Nanobody side chains at an ester cyclase pocket

How can a binder satisfy a site that mixes aromatic and aliphatic side chains with hydroxyls and acids? Covering oily surface is favorable, but polar groups stripped of water need new partners. An ester cyclase from a Rubrobacteraceae bacterium poses this problem to a nanobody (VHH). All structures and binding outcomes here are computed predictions, not experimental measurements.

Target sequence: MSVEENKAIVRREQGELWNHTGSLDAAAELFAPDRVEDAKLEAANVRRGFPDLESTIEDLIAERDKVVAHWRAQATHQGEYMGIPPTGNRVNFRGISIYRIEGGQIAESWGVSDLLGLMQQLGAIREPGQAQGA

Starting nanobody: EVQLQASGGGFVQPGGSLRLSCAASGATLKYTFLGWFRQAPGKEREFVSAIIMFLPPNHYYADSVKGRFTISRDNSKNTVYLQMNSLRAEDTATYYCAWMPFSYWFGGRTYWGQGTQVTVSS

Here is the predicted structure of the unmutated complex.
Amino acid sequence: MSVEENKAIVRREQGELWNHTGSLDAAAELFAPDRVEDAKLEAANVRRGFPDLESTIEDLIAERDKVVAHWRAQATHQGEYMGIPPTGNRVNFRGISIYRIEGGQIAESWGVSDLLGLMQQLGAIREPGQAQGA
Amino acid sequence: EVQLQASGGGFVQPGGSLRLSCAASGATLKYTFLGWFRQAPGKEREFVSAIIMFLPPNHYYADSVKGRFTISRDNSKNTVYLQMNSLRAEDTATYYCAWMPFSYWFGGRTYWGQGTQVTVSS
Repeated sequence: MSVEENKAIVRREQGELWNHTGSLDAAAELFAPDRVEDAKLEAANVRRGFPDLESTIEDLIAERDKVVAHWRAQATHQGEYMGIPPTGNRVNFRGISIYRIEGGQIAESWGVSDLLGLMQQLGAIREPGQAQGA
Repeated sequence: EVQLQASGGGFVQPGGSLRLSCAASGATLKYTFLGWFRQAPGKEREFVSAIIMFLPPNHYYADSVKGRFTISRDNSKNTVYLQMNSLRAEDTATYYCAWMPFSYWFGGRTYWGQGTQVTVSS
């Protein structure tokens, strides 16, 4: 498949799983069969904490069978996330995800996100430069 | 599948010490978050301490435990520790370890241990 076709798969994955208006049922079309259940569960967990989440692709790069997405997310913390009850806080954070496409489906994925920044925005972790205790 | 085994809880007098351990089995995983939460009866779960892998310094503590608790990791044993000193009655809770492996999704899957009871009483 072409790199443009591989990019389109990732754009659809971002729109369906990472945006609140998308359908988690799309995972069966986008992911290799052994990945579908995990993808749906992870997206559902995020939606429980952040039911209005919107994700924007900032940069999308592809070569051979790999796609790299730099994304940004905005949301309101309106449900439980990582044991933290809803705070009502607006959050903004970024991540980078790497996908391997095989047979027109996502076969593997890796990534990182700014989890420290998110936890600070939720008030669970003290921001750097605040009061020094130890 | 990653499974977490938390241990080291028990009964201790105020001012005493305990060391909690949380061992992961199933695989050595890269992680973005490795830490501890606690929950007292009738209260919501709260953050205690974590190692967040990104930039130094990477050890974080809730204000209520700062200076008394120390988090550390032994990579060779795939284990995280929470050294708890100067324990107080308000530290009484079930302590849960949590691992968030390196993942491409925002909010990747978090694995939780079963919990270990810490009771601080005279």

Numbering is sequential along each chain and follows no antibody scheme. Replacements are always in the binder, and each mutant is compared with the current lead, initially the starting nanobody.

1. What happens with F33M in CDR1 and W105L and G107S in CDR3? Result: The mutant ranks far worse. In the current lead, F33 rests against target M82 and L115, W105 meets target W18 and E42, and G107 makes only glancing contact. Losing aromatic surface may be costly, but the mutant cannot be placed reliably on the target, so its contacts offer no explanation.

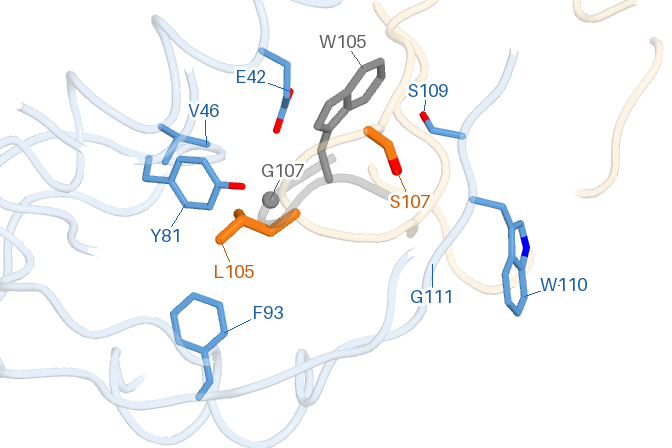
W105L and G107S near target E42, V46 and Y81, with old side chains gray, new ones orange and target residues blue. Only one of the repeated predictions is pictured each time, with dashes for its possible hydrogen bonds; the text goes by what most predictions agree on, which may be fewer bonds.

2. How do the CDR3 replacements Y104Q, F106T and G108A fare? Result: They outperform the start in silico and are carried forward. As the binder shifts, Q104 hydrogen-bonds to target W18 and Y99, where tyrosine lay against target F31, Y99, S109 and W110. T106 gives up phenylalanine's hydrophobic pocket but bonds to target Y81 and S113, while binder W105 gains pocket contacts with target A73 and F93. The A108 backbone bonds to target N45 and Y81. Added hydrogen bonding with the pocket still occupied may explain the gain.

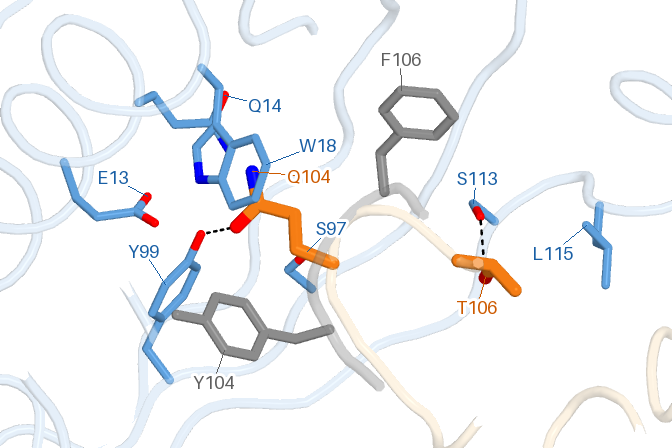
Y104Q and F106T beside target W18, S97, Y99 and S113.

3. What follows from F54Y in CDR2 together with Q104R, T106G and A108G? Result: This combination ranks worse. Y54 meets target V112 instead of S113 and D114, and R104 keeps a hydrogen bond to target Y99. Both glycines merely graze the target, so the lost bonds from binder positions 106 and 108 are a plausible cost.

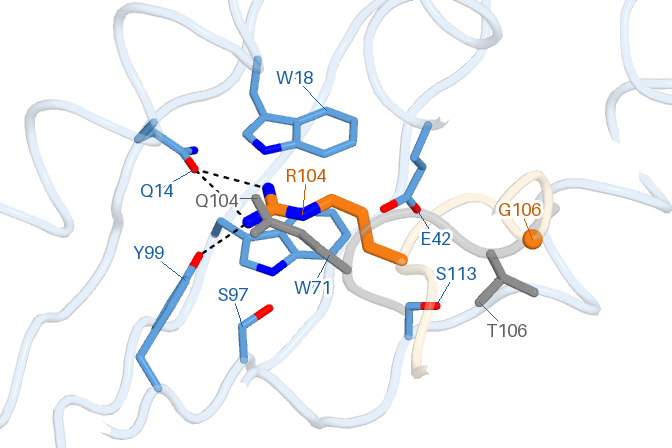
Q104R and T106G among target Q14, W18, E42 and Y99.

4. Where do P101R, Q104N, W105G and G107V leave the design? Result: It ranks far better and becomes the current lead. The binder shifts, and R101 forms a salt bridge with target D38, where proline had no steady partner. G105 surrenders tryptophan's pocket contacts, but its backbone hydrogen-bonds to target G111 and S113, perhaps because glycine can approach that strand closely. V107 turns a faint contact into packing against target Y81 and M82, while N104 loses glutamine's hydrogen bonds. No single replacement can take the credit.

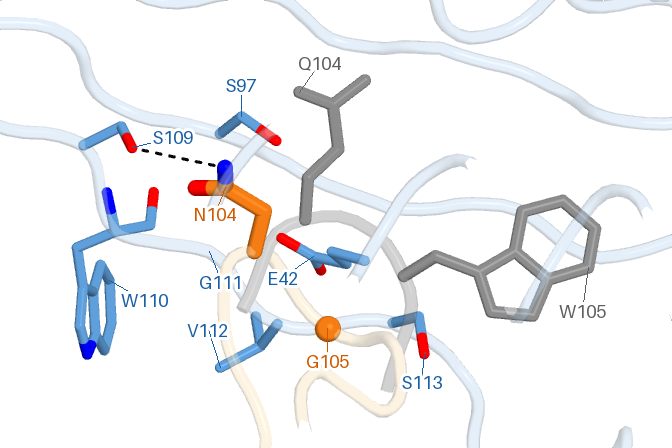
Q104N and W105G alongside target S97, G111 and S113.

5. What is the effect of M53D in CDR2 with T106W? Result: The pair outperforms the current lead in silico and is kept. Threonine lay against target E42 and V46, whereas tryptophan fills the pocket of target W18, V46, F50, L53, W71, A73, Y81 and F93. A broad ring suits this oily lining and probably drives the gain, since neither residue at binder position 53 makes steady contact, although the replacements are not tested separately. Binder R109 gains a salt bridge to target E42 as binder R101 loses its own to target D38.

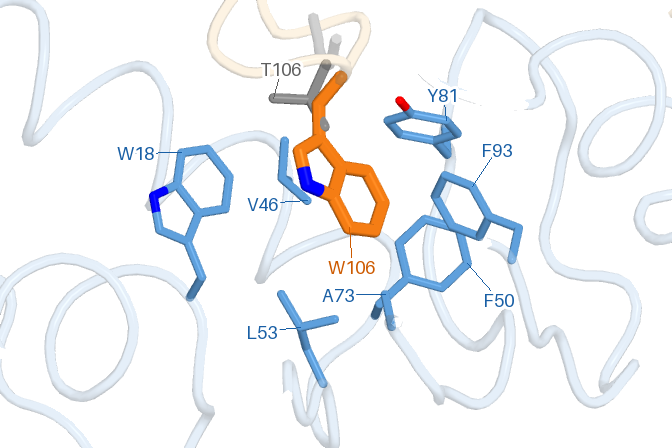
T106W with target W18, V46, F50, Y81 and F93.

6. How does CDR3 respond to S103L, N104Q, G105S and A108G? Result: The mutant underperforms by a wide margin in silico. L103 cannot make serine's side-chain hydrogen bond to target E42, Q104 loses asparagine's bonds to target E13, S97 and Y99, and G108 loses the backbone bond to target N45. S105 adds bonds, including one to target S97, but the binder shifts and these apparently do not compensate.

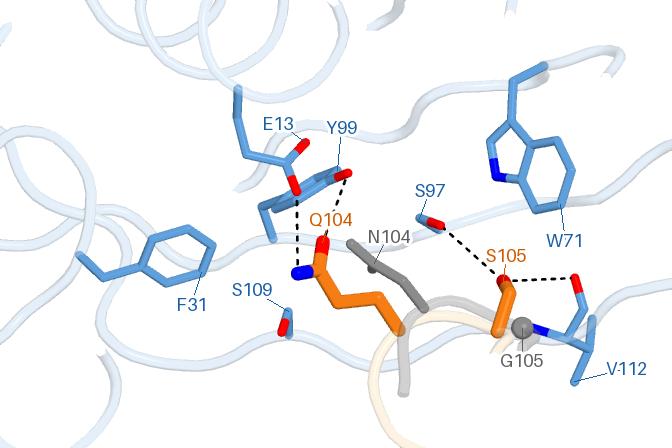
N104Q and G105S near target E13, W71, S97 and Y99.

7. What comes of F54Y, W106Y, V107S and R109S? Result: Together they rank far worse. Y106 hydrogen-bonds to target Q14 and S55 but leaves much of the lining that tryptophan covered. S107 loses valine's contact with target M82, and binder S109 forfeits salt bridges to target D38 and E42. These losses seem to outweigh a new bond from Y54 to the backbone of target S113.

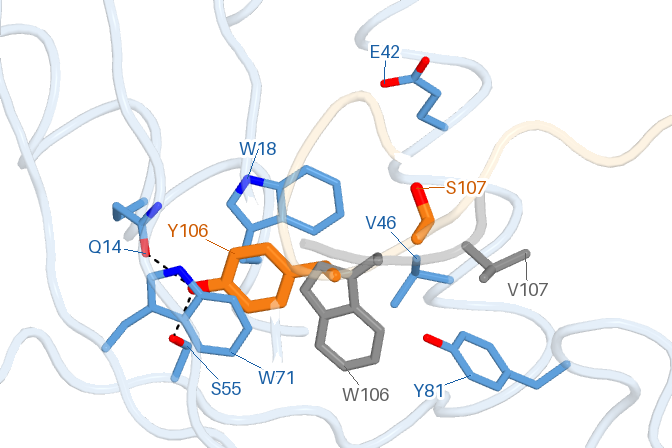
W106Y and V107S beside target Q14, W18, S55 and Y81.

8. How do F33W and the CDR2 replacements F54V and L55I compare? Result: They underperform heavily in silico. W33 retains target L115 and M119 but loses M82. Binder positions 54 and 55, which both touched target V112, now have no steady partner. Thinner hydrophobic coverage outside the pocket is a likely cause.

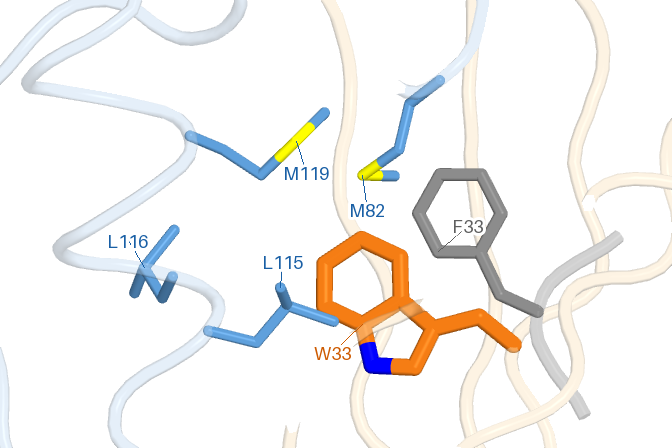
F33W with target M82, L115, L116 and M119.

9. What do F33Y, N104R and A108G do? Result: The design ranks worse. Y33 keeps phenylalanine's partners, and G108 keeps the backbone bond to target N45 while losing contact with target E42. R104 trades asparagine's side-chain hydrogen bonds for a salt bridge to target E13 and wider packing. Burying a charge may cost more than it returns, though the contacts do not settle this.

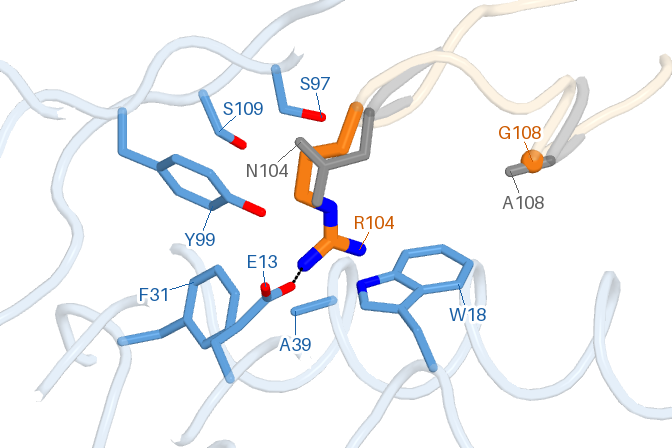
N104R and A108G among target E13, W18, F31 and Y99.

10. And if F33Y comes with F102Y and V107P in CDR3? Result: This mutant ranks far worse. Y33 again keeps its neighbors, and P107 preserves the backbone bond to target Y81. Y102 only brushes target L115, which phenylalanine packed against, and binder W106 loses target Y81. Proline may constrain the loop, but these modest contact changes hardly explain so large a drop.

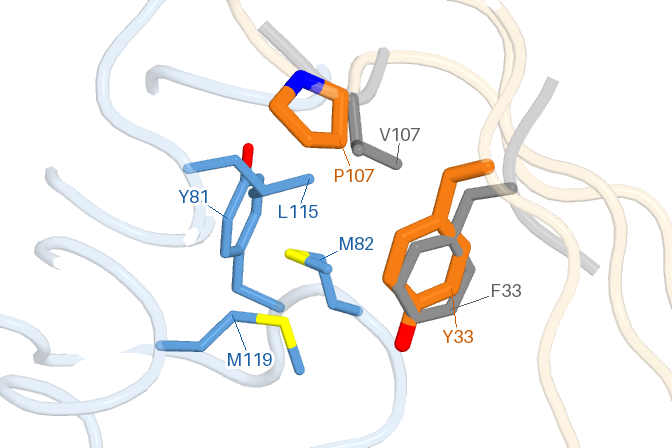
V107P and F33Y near target Y81, M82, L115 and M119.

11. How does a mutant carrying F102I, G105N and V107I place? Result: It underperforms greatly in silico. I102 still touches target L115, and I107 adds that residue to valine's contacts. N105 gains hydrogen bonds to target I96, S97 and V112, yet binder F33, P57 and Y60 lose target L115, L116 and M119, respectively. Accommodating a side chain at 105 in this loop arrangement may disturb packing elsewhere.

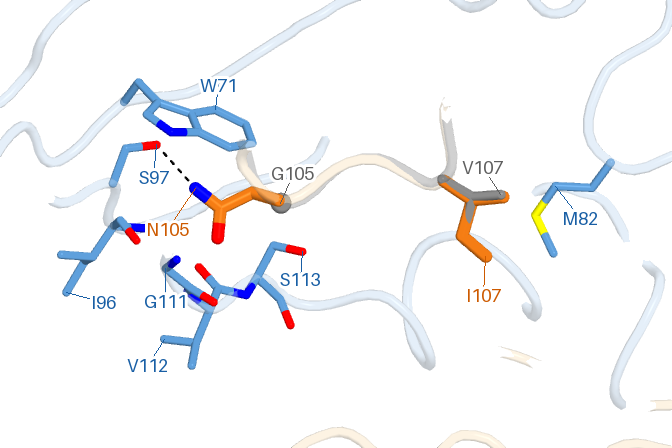
G105N and V107I alongside target M82, I96, S97 and V112.

12. What about F54Y and P57K in CDR2 with W106L? Result: The ranking is worse. Y54 adds target L115, but K57 loses proline's contact with target L116. L106 still reaches target W18, V46, W71 and F93 while missing the rest of tryptophan's partners, suggesting that leucine has suitable chemistry but too little bulk.

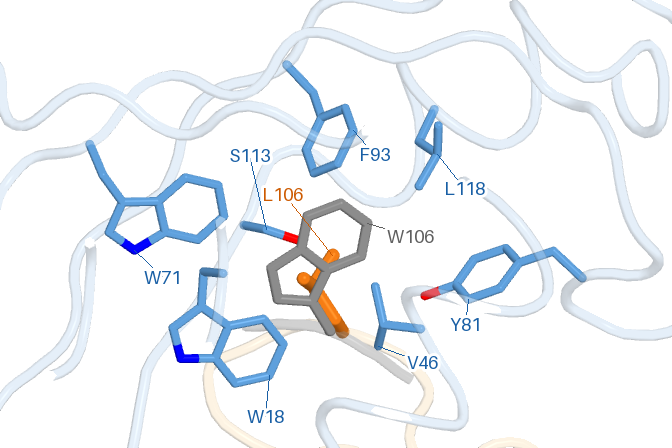
W106L with target W18, V46, W71 and F93.

13. What does pairing F33K with V107I bring? Result: The pair ranks far worse. I107 keeps valine's contacts and adds target L115, whereas K33 abandons target M82, L115 and M119. A charged side chain is poorly matched to that oily patch, making lysine the likelier cause.

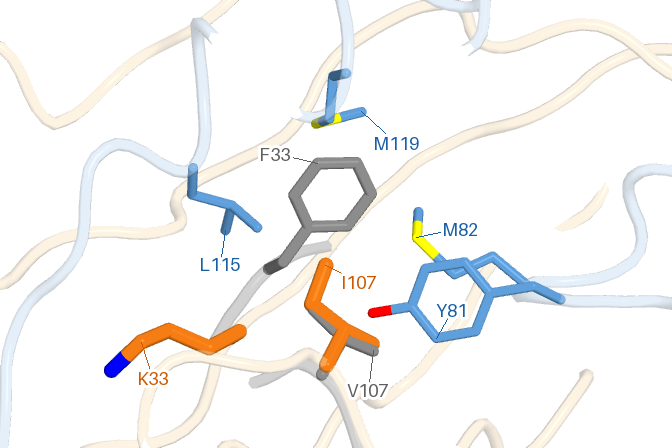
V107I and F33K beside target Y81, M82, L115 and M119.

14. How do T32S in CDR1, F102I and A108G perform? Result: They outperform the current lead in silico and are adopted. Position 32 has no steady contact before or after, I102 retains target L115, and G108 keeps its bond to target N45 but not alanine's packing on target E42. The benefit may be indirect: binder R101 gains a salt bridge to target E42, and binder F54 and V107 gain target S113 and Y81, respectively, although binder F33 and P57 lose contacts. F102I and A108G also occur in losing mutants, so a combination's outcome need not hold for each member.

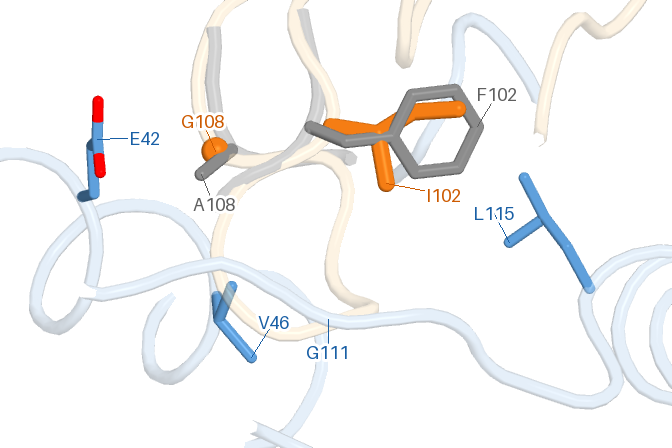
A108G and F102I near target E42, V46, G111 and L115.

15. What happens when Y31H in CDR1 joins N104K and G105F? Result: The mutant underperforms sharply in silico. H31 keeps tyrosine's contact with target W110, but K104 exchanges a backbone bond to target S97 for bonds to target Q14, E42 and S113. F105 loses glycine's bonds to target G111 and S113 and enters the pocket used by binder W106. The nanobody sits differently, possibly because the rings compete for one space.

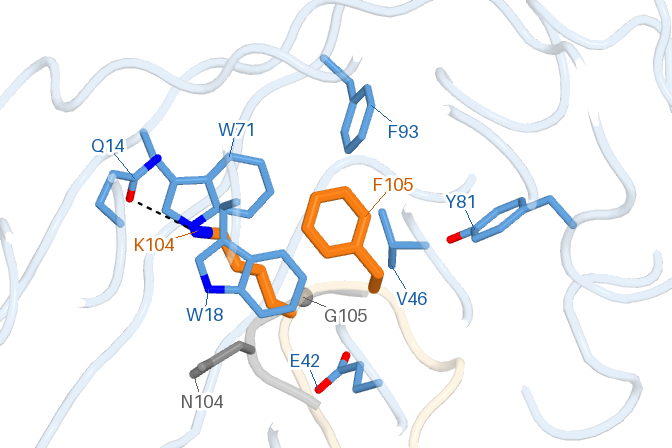
N104K and G105F among target Q14, W18, W71 and F93.

The best design overall is mutant 14, which ranks far better than the start and has a confidently predicted interface. It carries T32S, M53D, P101R, F102I, Y104N, W105G, F106W and G107V, with position 108 back at glycine.

Final sequence: EVQLQASGGGFVQPGGSLRLSCAASGATLKYSFLGWFRQAPGKEREFVSAIIDFLPPNHYYADSVKGRFTISRDNSKNTVYLQMNSLRAEDTATYYCAWMRISNGWVGRTYWGQGTQVTVSS

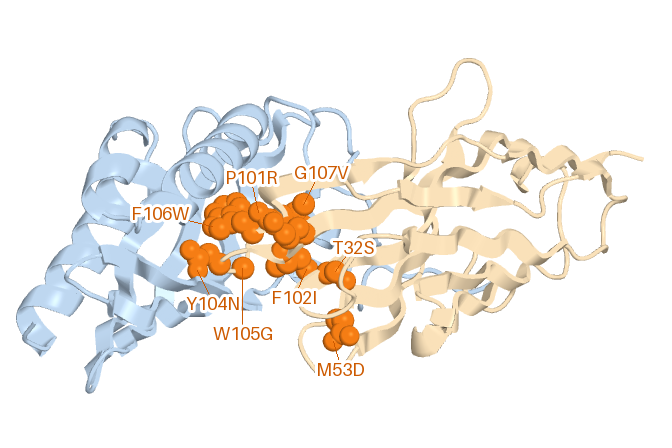
The whole final complex, with the target pale blue, the binder pale orange and side chains that differ from the start as orange spheres.

What does this target want from a binder? The predictions favor a CDR3 that places one large aromatic ring in the pocket around target W18, V46, W71 and F93. Tryptophan at binder position 106 serves best, preceded by a compact polar N104 and by G105, whose backbone bonds to target G111 and S113. Hydrophobic I102 and V107 cover target L115, Y81 and M82, while binder R101, S103 and R109 supply positive charge and a hydroxyl for the acidic patch of target D38 and E42.

Outside CDR3, the favored design keeps F33 against target M82 and F54 against target V112. The framework contributes too, with F47 and Y60 on hydrophobic surface and R45 and D63 paired with target E80 and R126, respectively.

With this loop arrangement, the predictions disfavor a side chain at 105, longer residues at 104, smaller ones at 106, loss of arginine at 109 and replacement of F33, notably by a charged residue. Every mutant combines replacements, so each of these preferences remains an inference.